The target is a bacterial DUF4406 domain-containing protein.

Target sequence: MKIYIAGKITKCLNFKAKFGAAEEKLCAEGHIVMNPAVLPGRFDFDDYMHICYAMIDVCDAVYFLDNWQDSRGAKLEMEYSIASGKMVLFEAMQAENLGNMMI

Starting minibinder: NKEKIFGLAVATFYLFAGGKQGAKVLLNAGIAKDFTPEEKKRYKEIAEEMSKKFTKELKEKIKNPNFTYDDANEAWKEKRKEFIEKVKQ

The predicted pose of the binder on its target:
Amino acid sequence: MKIYIAGKITKCLNFKAKFGAAEEKLCAEGHIVMNPAVLPGRFDFDDYMHICYAMIDVCDAVYFLDNWQDSRGAKLEMEYSIASGKMVLFEAMQAENLGNMMI
Amino acid sequence: NKEKIFGLAVATFYLFAGGKQGAKVLLNAGIAKDFTPEEKKRYKEIAEEMSKKFTKELKEKIKNPNFTYDDANEAWKEKRKEFIEKVKQ
């Protein structure tokens, strides 16, 4: 599949390593990986989200790192992924955290 | 790892069908009705029933040694279509 990686970048000192490790794992499983951690820093939030939504649009699935709920951007990408009919994947499945999204 | 793929596909379906964002999408499209207590209960019952059926169907599909992420993606998209049709009824 084509897979976008979603997780915490802002105020996350090791984000490149976390996204890189996920990319290596998903590539080893035979996926094509879209890694937004390679984007230049210091985009404003709206421009960054516009670019990332375009990346998600071309993917089949979005892979959420275990820190995704601490990120405003990743939470918006969860909403966008569900609305856009993308398969949702998790680095770590956390039932308590998923409960906040349920009716 | 077919069990991991299985769990992710079921979770994807349930996040859509039983989730606030999936419900919002269907409300905005005119597919779901405004959530009175009765409509919310009906919606949740359909989501739960279809999640159980999807789980059972996927358990049979993953017995195929060639079951892939692409097969899971196709299966969940088909189940999403069935859910939308059930909500319309």

All structures and binding effects described here come from computation, and none is an experimental measurement.

The first mutant, K20L, is predicted to diminish binding sharply. In the starting design, Lys20 of the binder's second helix hydrogen-bonds to the backbone of target Asn100, pairs its own backbone with Met101, and rests against Met101 and Met102. Leucine offers a greasy surface but no side-chain hydrogen-bond donor, which may be why no reliable complex emerges. The starting design remains the incumbent, the best so far.

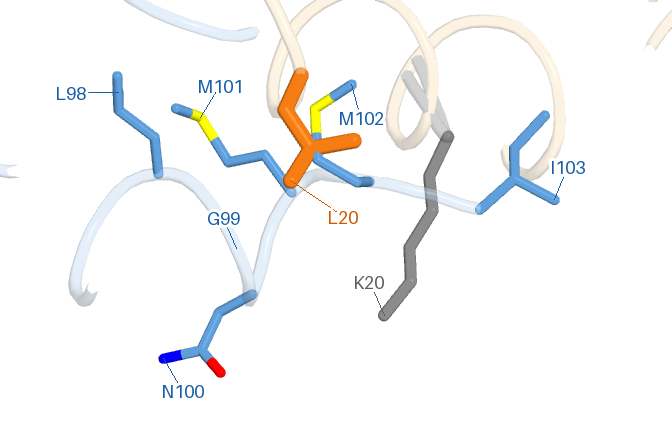
K20L laid onto the earlier pose beside target Leu98 to Ile103, with the old side chain gray, the new one orange and target residues blue. Only one of the repeated predictions is pictured each time, with dashes for its possible hydrogen bonds; only those that persist from model to model count as bonds in the text.

With A11S+G19D+K20I, predicted binding falls steeply. Binder Ala11 had touched target Met93, while Gly19 only grazed Met101 to Ile103. Isoleucine removes the Lys20 amine just as leucine did, but the mutant cannot be placed with confidence and the blame cannot be divided.

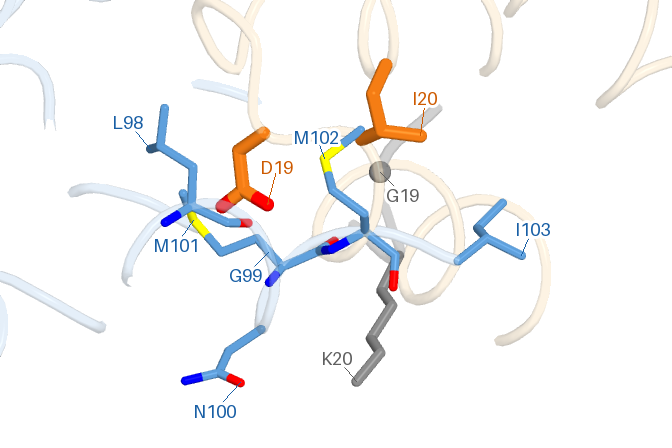
K20I and G19D overlaid on the earlier pose, near target Leu98 to Ile103.

G18H+G19N+K20S is also predicted to diminish binding greatly. Binder Gly18, ending the first helix, had formed a backbone hydrogen bond with target Ile103. Glycines often permit tight turns, so replacing two could distort this corner, although losing Lys20 might be enough.

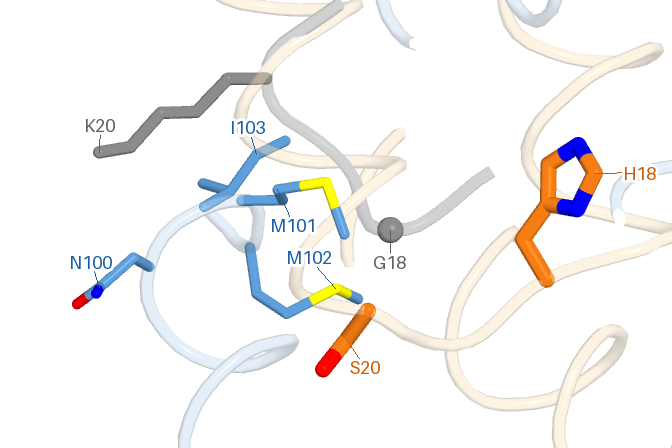
G18H and K20S on the earlier pose, with target Asn100 to Ile103.

K20F brings a large predicted loss of binding and no trustworthy pose. An aromatic ring could in principle pack against the target's methionines, but it has no donor to offer the Asn100 backbone.

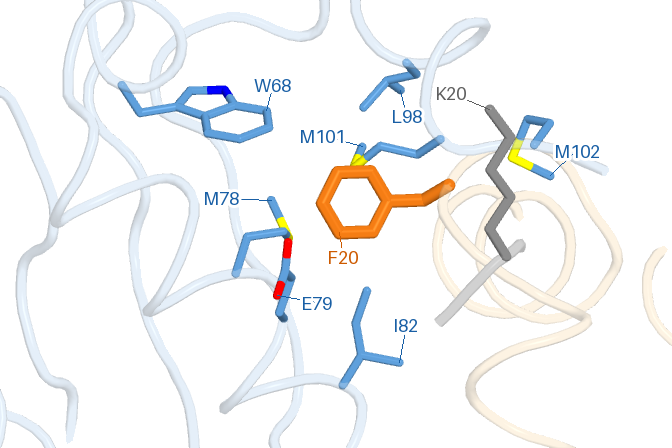
K20F placed on the earlier pose among target Trp68, Met78, Glu79, Ile82, Leu98, Met101 and Met102.

For K20N, the prediction is again much weaker binding. Asparagine can donate hydrogen bonds, so polarity alone seems insufficient. The binder probably needs lysine's reach, with a carbon chain to lie along target Met101 and Met102 and an amine at its tip.

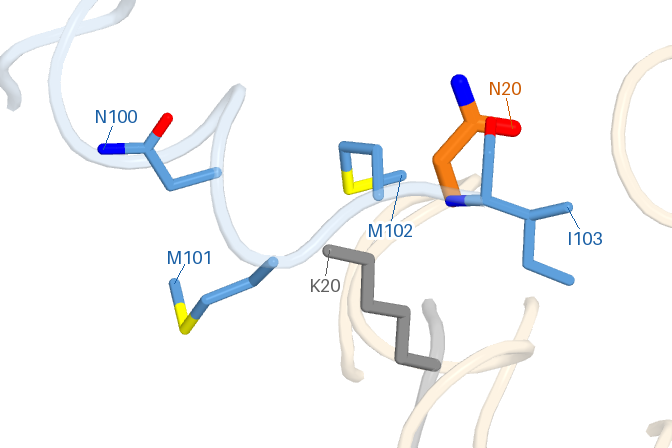
K20N superimposed on the earlier pose, next to target Asn100 to Ile103.

L8F+K44S+W76L is predicted to diminish binding severely. Binder Leu8 had leaned on target Leu89, Lys44 in the third helix on Ile103, and Trp76 in the fourth on Gly85 and Met87. One side chain grows and two shrink, and without a dependable pose their effects remain tangled.

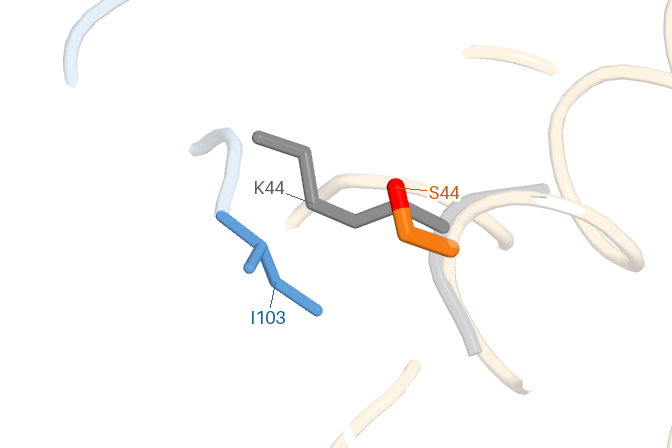
K44S on the earlier pose, beside target Ile103.

The single change F16I causes a heavy drop in predicted binding. Phe16, in the binder's first helix, only brushes target Ile82, so the contacts do not explain this. Perhaps its ring supports the binder's own fold.

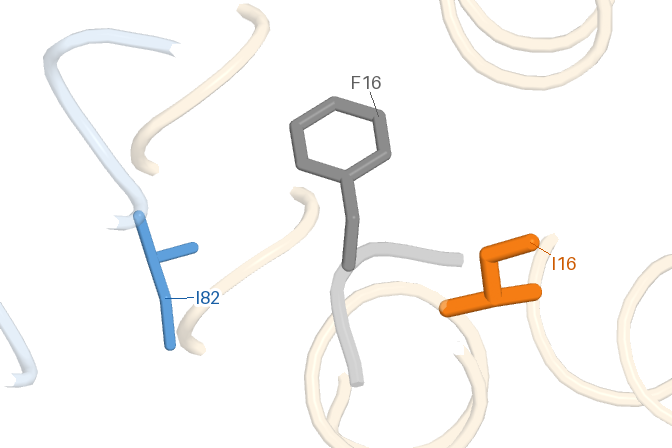
F16I shown with target Ile82.

Binding is predicted to diminish drastically with Y14W+Y69F+W76T. Binder Tyr14 had packed against target Met102, and Tyr69 against Met1 and His31. The mutant enlarges the first ring, strips the hydroxyl from the second and removes Trp76's broad cover over target Met87. Any of these could account for the loss of a credible complex.

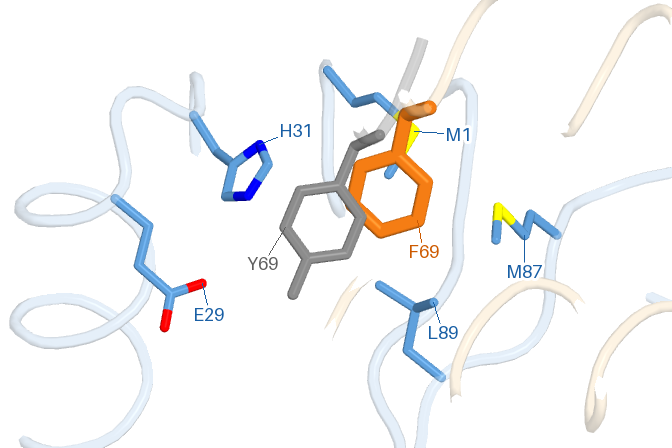
Y69F laid over the earlier pose, with target Met1, Glu29, His31, Met87 and Leu89.

Q21T+N73D+W76Q likewise gives far weaker predicted binding. Binder Gln21 had lain against target Glu79 and Ile82, and Asn73 beside Trp76 on target Met87. Every mutant lacking Trp76 has fared badly, which hints that the ring matters, but each carries other changes. The starting design is still the incumbent.

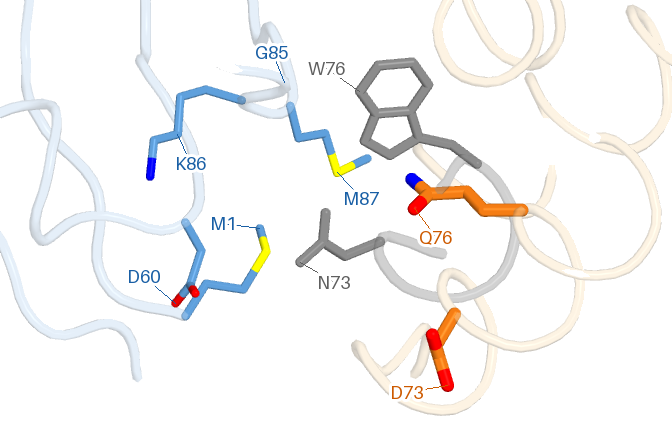
W76Q and N73D on the earlier pose, near target Met1, Asp60, Gly85, Lys86 and Met87.

A11E+G22V+D70Q is predicted to diminish binding by a wide margin. It puts a negative charge where binder Ala11 met target Met93, while Gly22 and Asp70 had only slight contact with target Ile82 and Met1, respectively. An ill-suited charge or crowding by valine is plausible, but no convincing pose survives to decide between them.

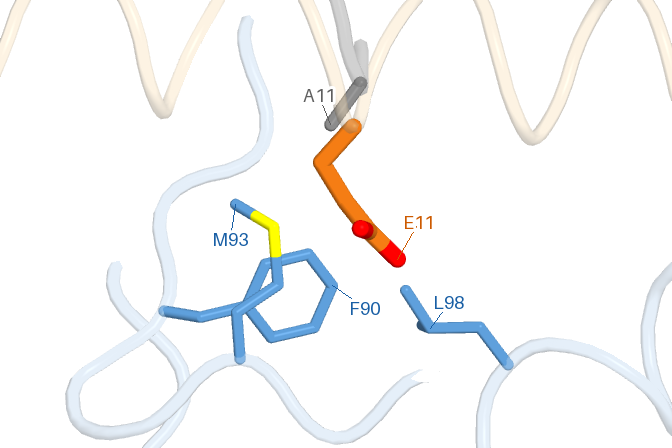
A11E overlaid on the earlier pose, with target Phe90, Met93 and Leu98.

L8Q+L15V+A29P is predicted to boost binding. Binder Gln8 keeps leucine's contact with target Leu89, adds Met93, and hydrogen-bonds to the backbone of Phe90, something a leucine side chain cannot do. The smaller Val15 retains target Phe90 and Met101 and trades Val88 for Ile82. Binder Thr12 now packs against target Val88, while Lys20 loses its packing on Met101. Pro29, in a binder loop, makes no lasting target contact. The new hydrogen bond is an appealing explanation, but no change is tested alone. All three enter the incumbent.

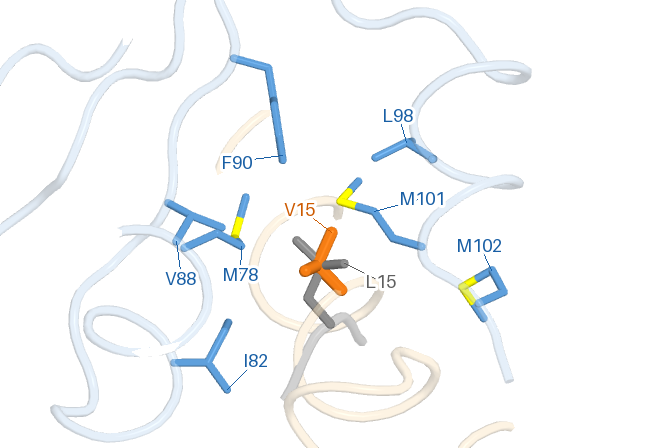
L15V among target Met78, Ile82, Val88, Phe90, Leu98, Met101 and Met102.

On this new background, A11F is predicted to diminish binding strongly. Binder Ala11 now sits against target Phe90 and Met93. A ring might seem a natural partner for them, yet the complex can no longer be modelled reliably, suggesting that rigid bulk does not fit there.

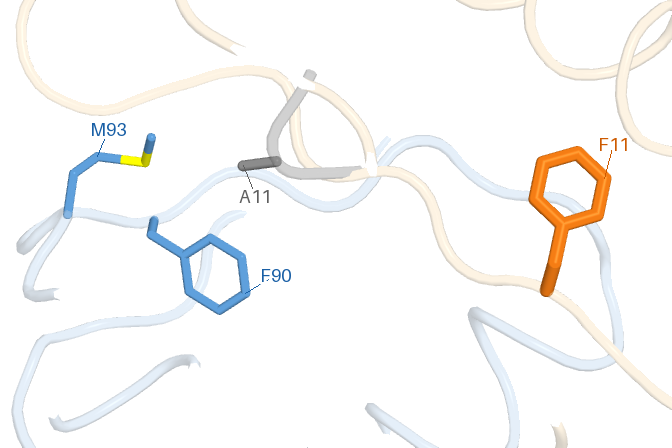
A11F set on the earlier pose, beside target Phe90 and Met93.

A boost in predicted binding follows G19S+I31A+V87I. Ser19, in the binder's first loop, skims target Ile82 and Met101, where glycine had skimmed Met101 to Ile103. Binder positions 31 and 87 have no steady contact with the target before or after. Binder Val15 regains target Val88, but the contacts explain little, and the benefit may come from within the binder. This mutant becomes the incumbent.

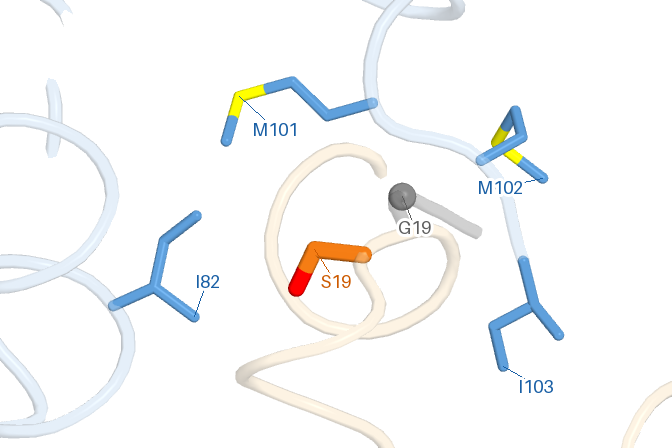
G19S with target Ile82, Met101, Met102 and Ile103.

A11K is predicted to boost binding further. Binder Lys11 preserves alanine's contacts with target Phe90 and Met93 and adds a hydrogen bond to the Met93 backbone. Binder Lys20 also recovers its hydrogen bonds to target Asn100 and Met101, along with its packing on Met101. Unlike phenylalanine, lysine can probably snake across this nonpolar surface and deliver a donor, which serine may be too short to do and glutamate lacks. The change is kept.

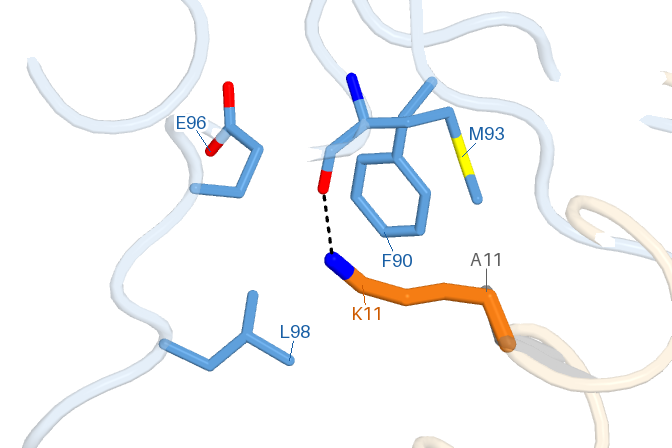
A11K near target Phe90, Met93, Glu96 and Leu98.

K20L+Q21E+E45K sends predicted binding far below the incumbent's. Binder Lys20 had engaged target Asn100 through Ile103, and Gln21 had hydrogen-bonded to the backbone of Glu79 while packing on Glu79 and Ile82. Neither replacement holds a steady contact, and Glu21 may be repelled by target Glu79. Binder position 45 stays off the interface. Elsewhere, binder Lys40 and Lys44 let go of target Ile103, and Lys11 loses its hydrogen bond to Met93.

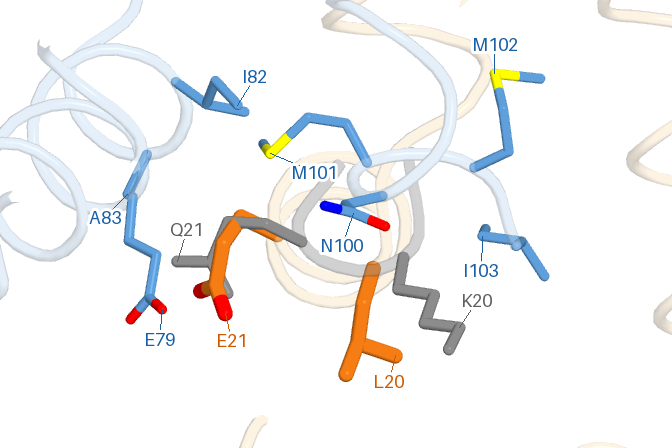
K20L and Q21E with target Glu79, Ile82, Ala83 and Asn100 to Ile103.

K20L+G30E+E39Q is predicted to diminish binding, though less severely. Binder Leu20 keeps the backbone pairing with target Met101, which needs no particular side chain, but loses the Asn100 hydrogen bond and lysine's packing. Binder positions 30 and 39 still make no regular target contact. Binder Lys11 leaves target Met93 for the Gln94 backbone, Tyr14 loses Leu98, and Asp70 approaches the like-charged target Asp60. A new contact between binder Ala23 and target Ile103 apparently does not compensate. The incumbent stands.

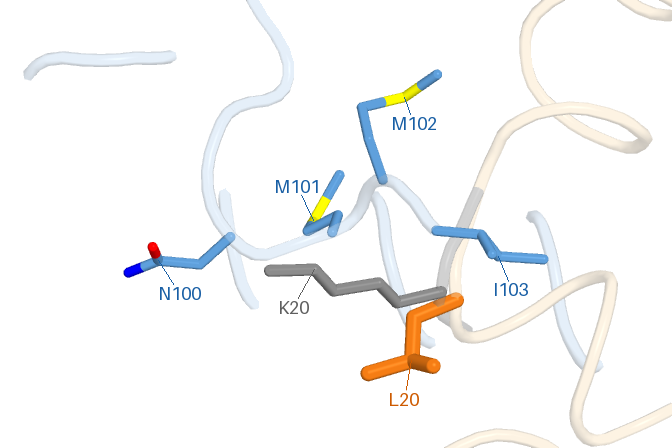
K20L alongside target Asn100, Met101, Met102 and Ile103.

The best design overall carries L8Q+A11K+L15V+G19S+A29P+I31A+V87I. It is predicted to bind far better than the start, with a confidently modelled interface.

Final sequence: NKEKIFGQAVKTFYVFAGSKQGAKVLLNPGAAKDFTPEEKKRYKEIAEEMSKKFTKELKEKIKNPNFTYDDANEAWKEKRKEFIEKIKQ

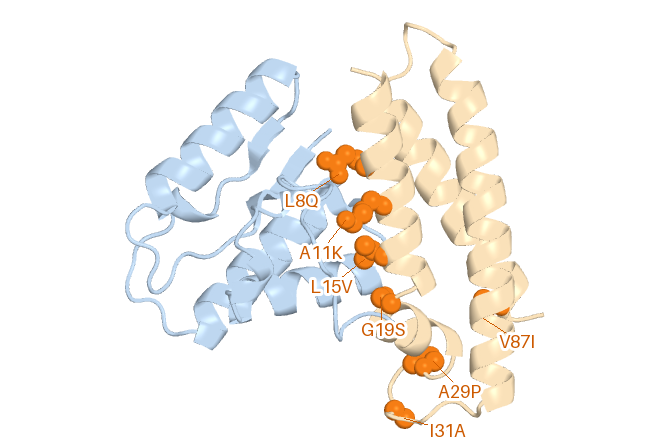
The whole final complex, with the target pale blue, the binder pale orange and side chains that differ from the start as orange spheres.

The predictions favor binder side chains that lie along this target's nonpolar surface while hydrogen-bonding to its backbone. The strongest cases are lysine at binder position 20, reaching target Asn100, and lysine at 11, reaching Met93. Gln8 at target Phe90, Thr12 at Val88 and Gln21 at Glu79 follow the same pattern, though none is tested alone.

Around these, the modelled interface uses a compact hydrophobic residue at binder position 15 against target Ile82, Val88 and Phe90, and aromatics at 14, 69 and 76 over target Met102, His31 and Met87, respectively. Binder Gly18 pairs its backbone with target Ile103, which is also contacted by binder Lys40, Tyr43 and Lys44. The predictions argue against shortening Lys20 or making it hydrophobic, placing phenylalanine at 11, or swapping Phe16 for isoleucine. With less certainty, since these changes came in groups, they also disfavor acidic residues at 11 or 21 and the loss of Trp76.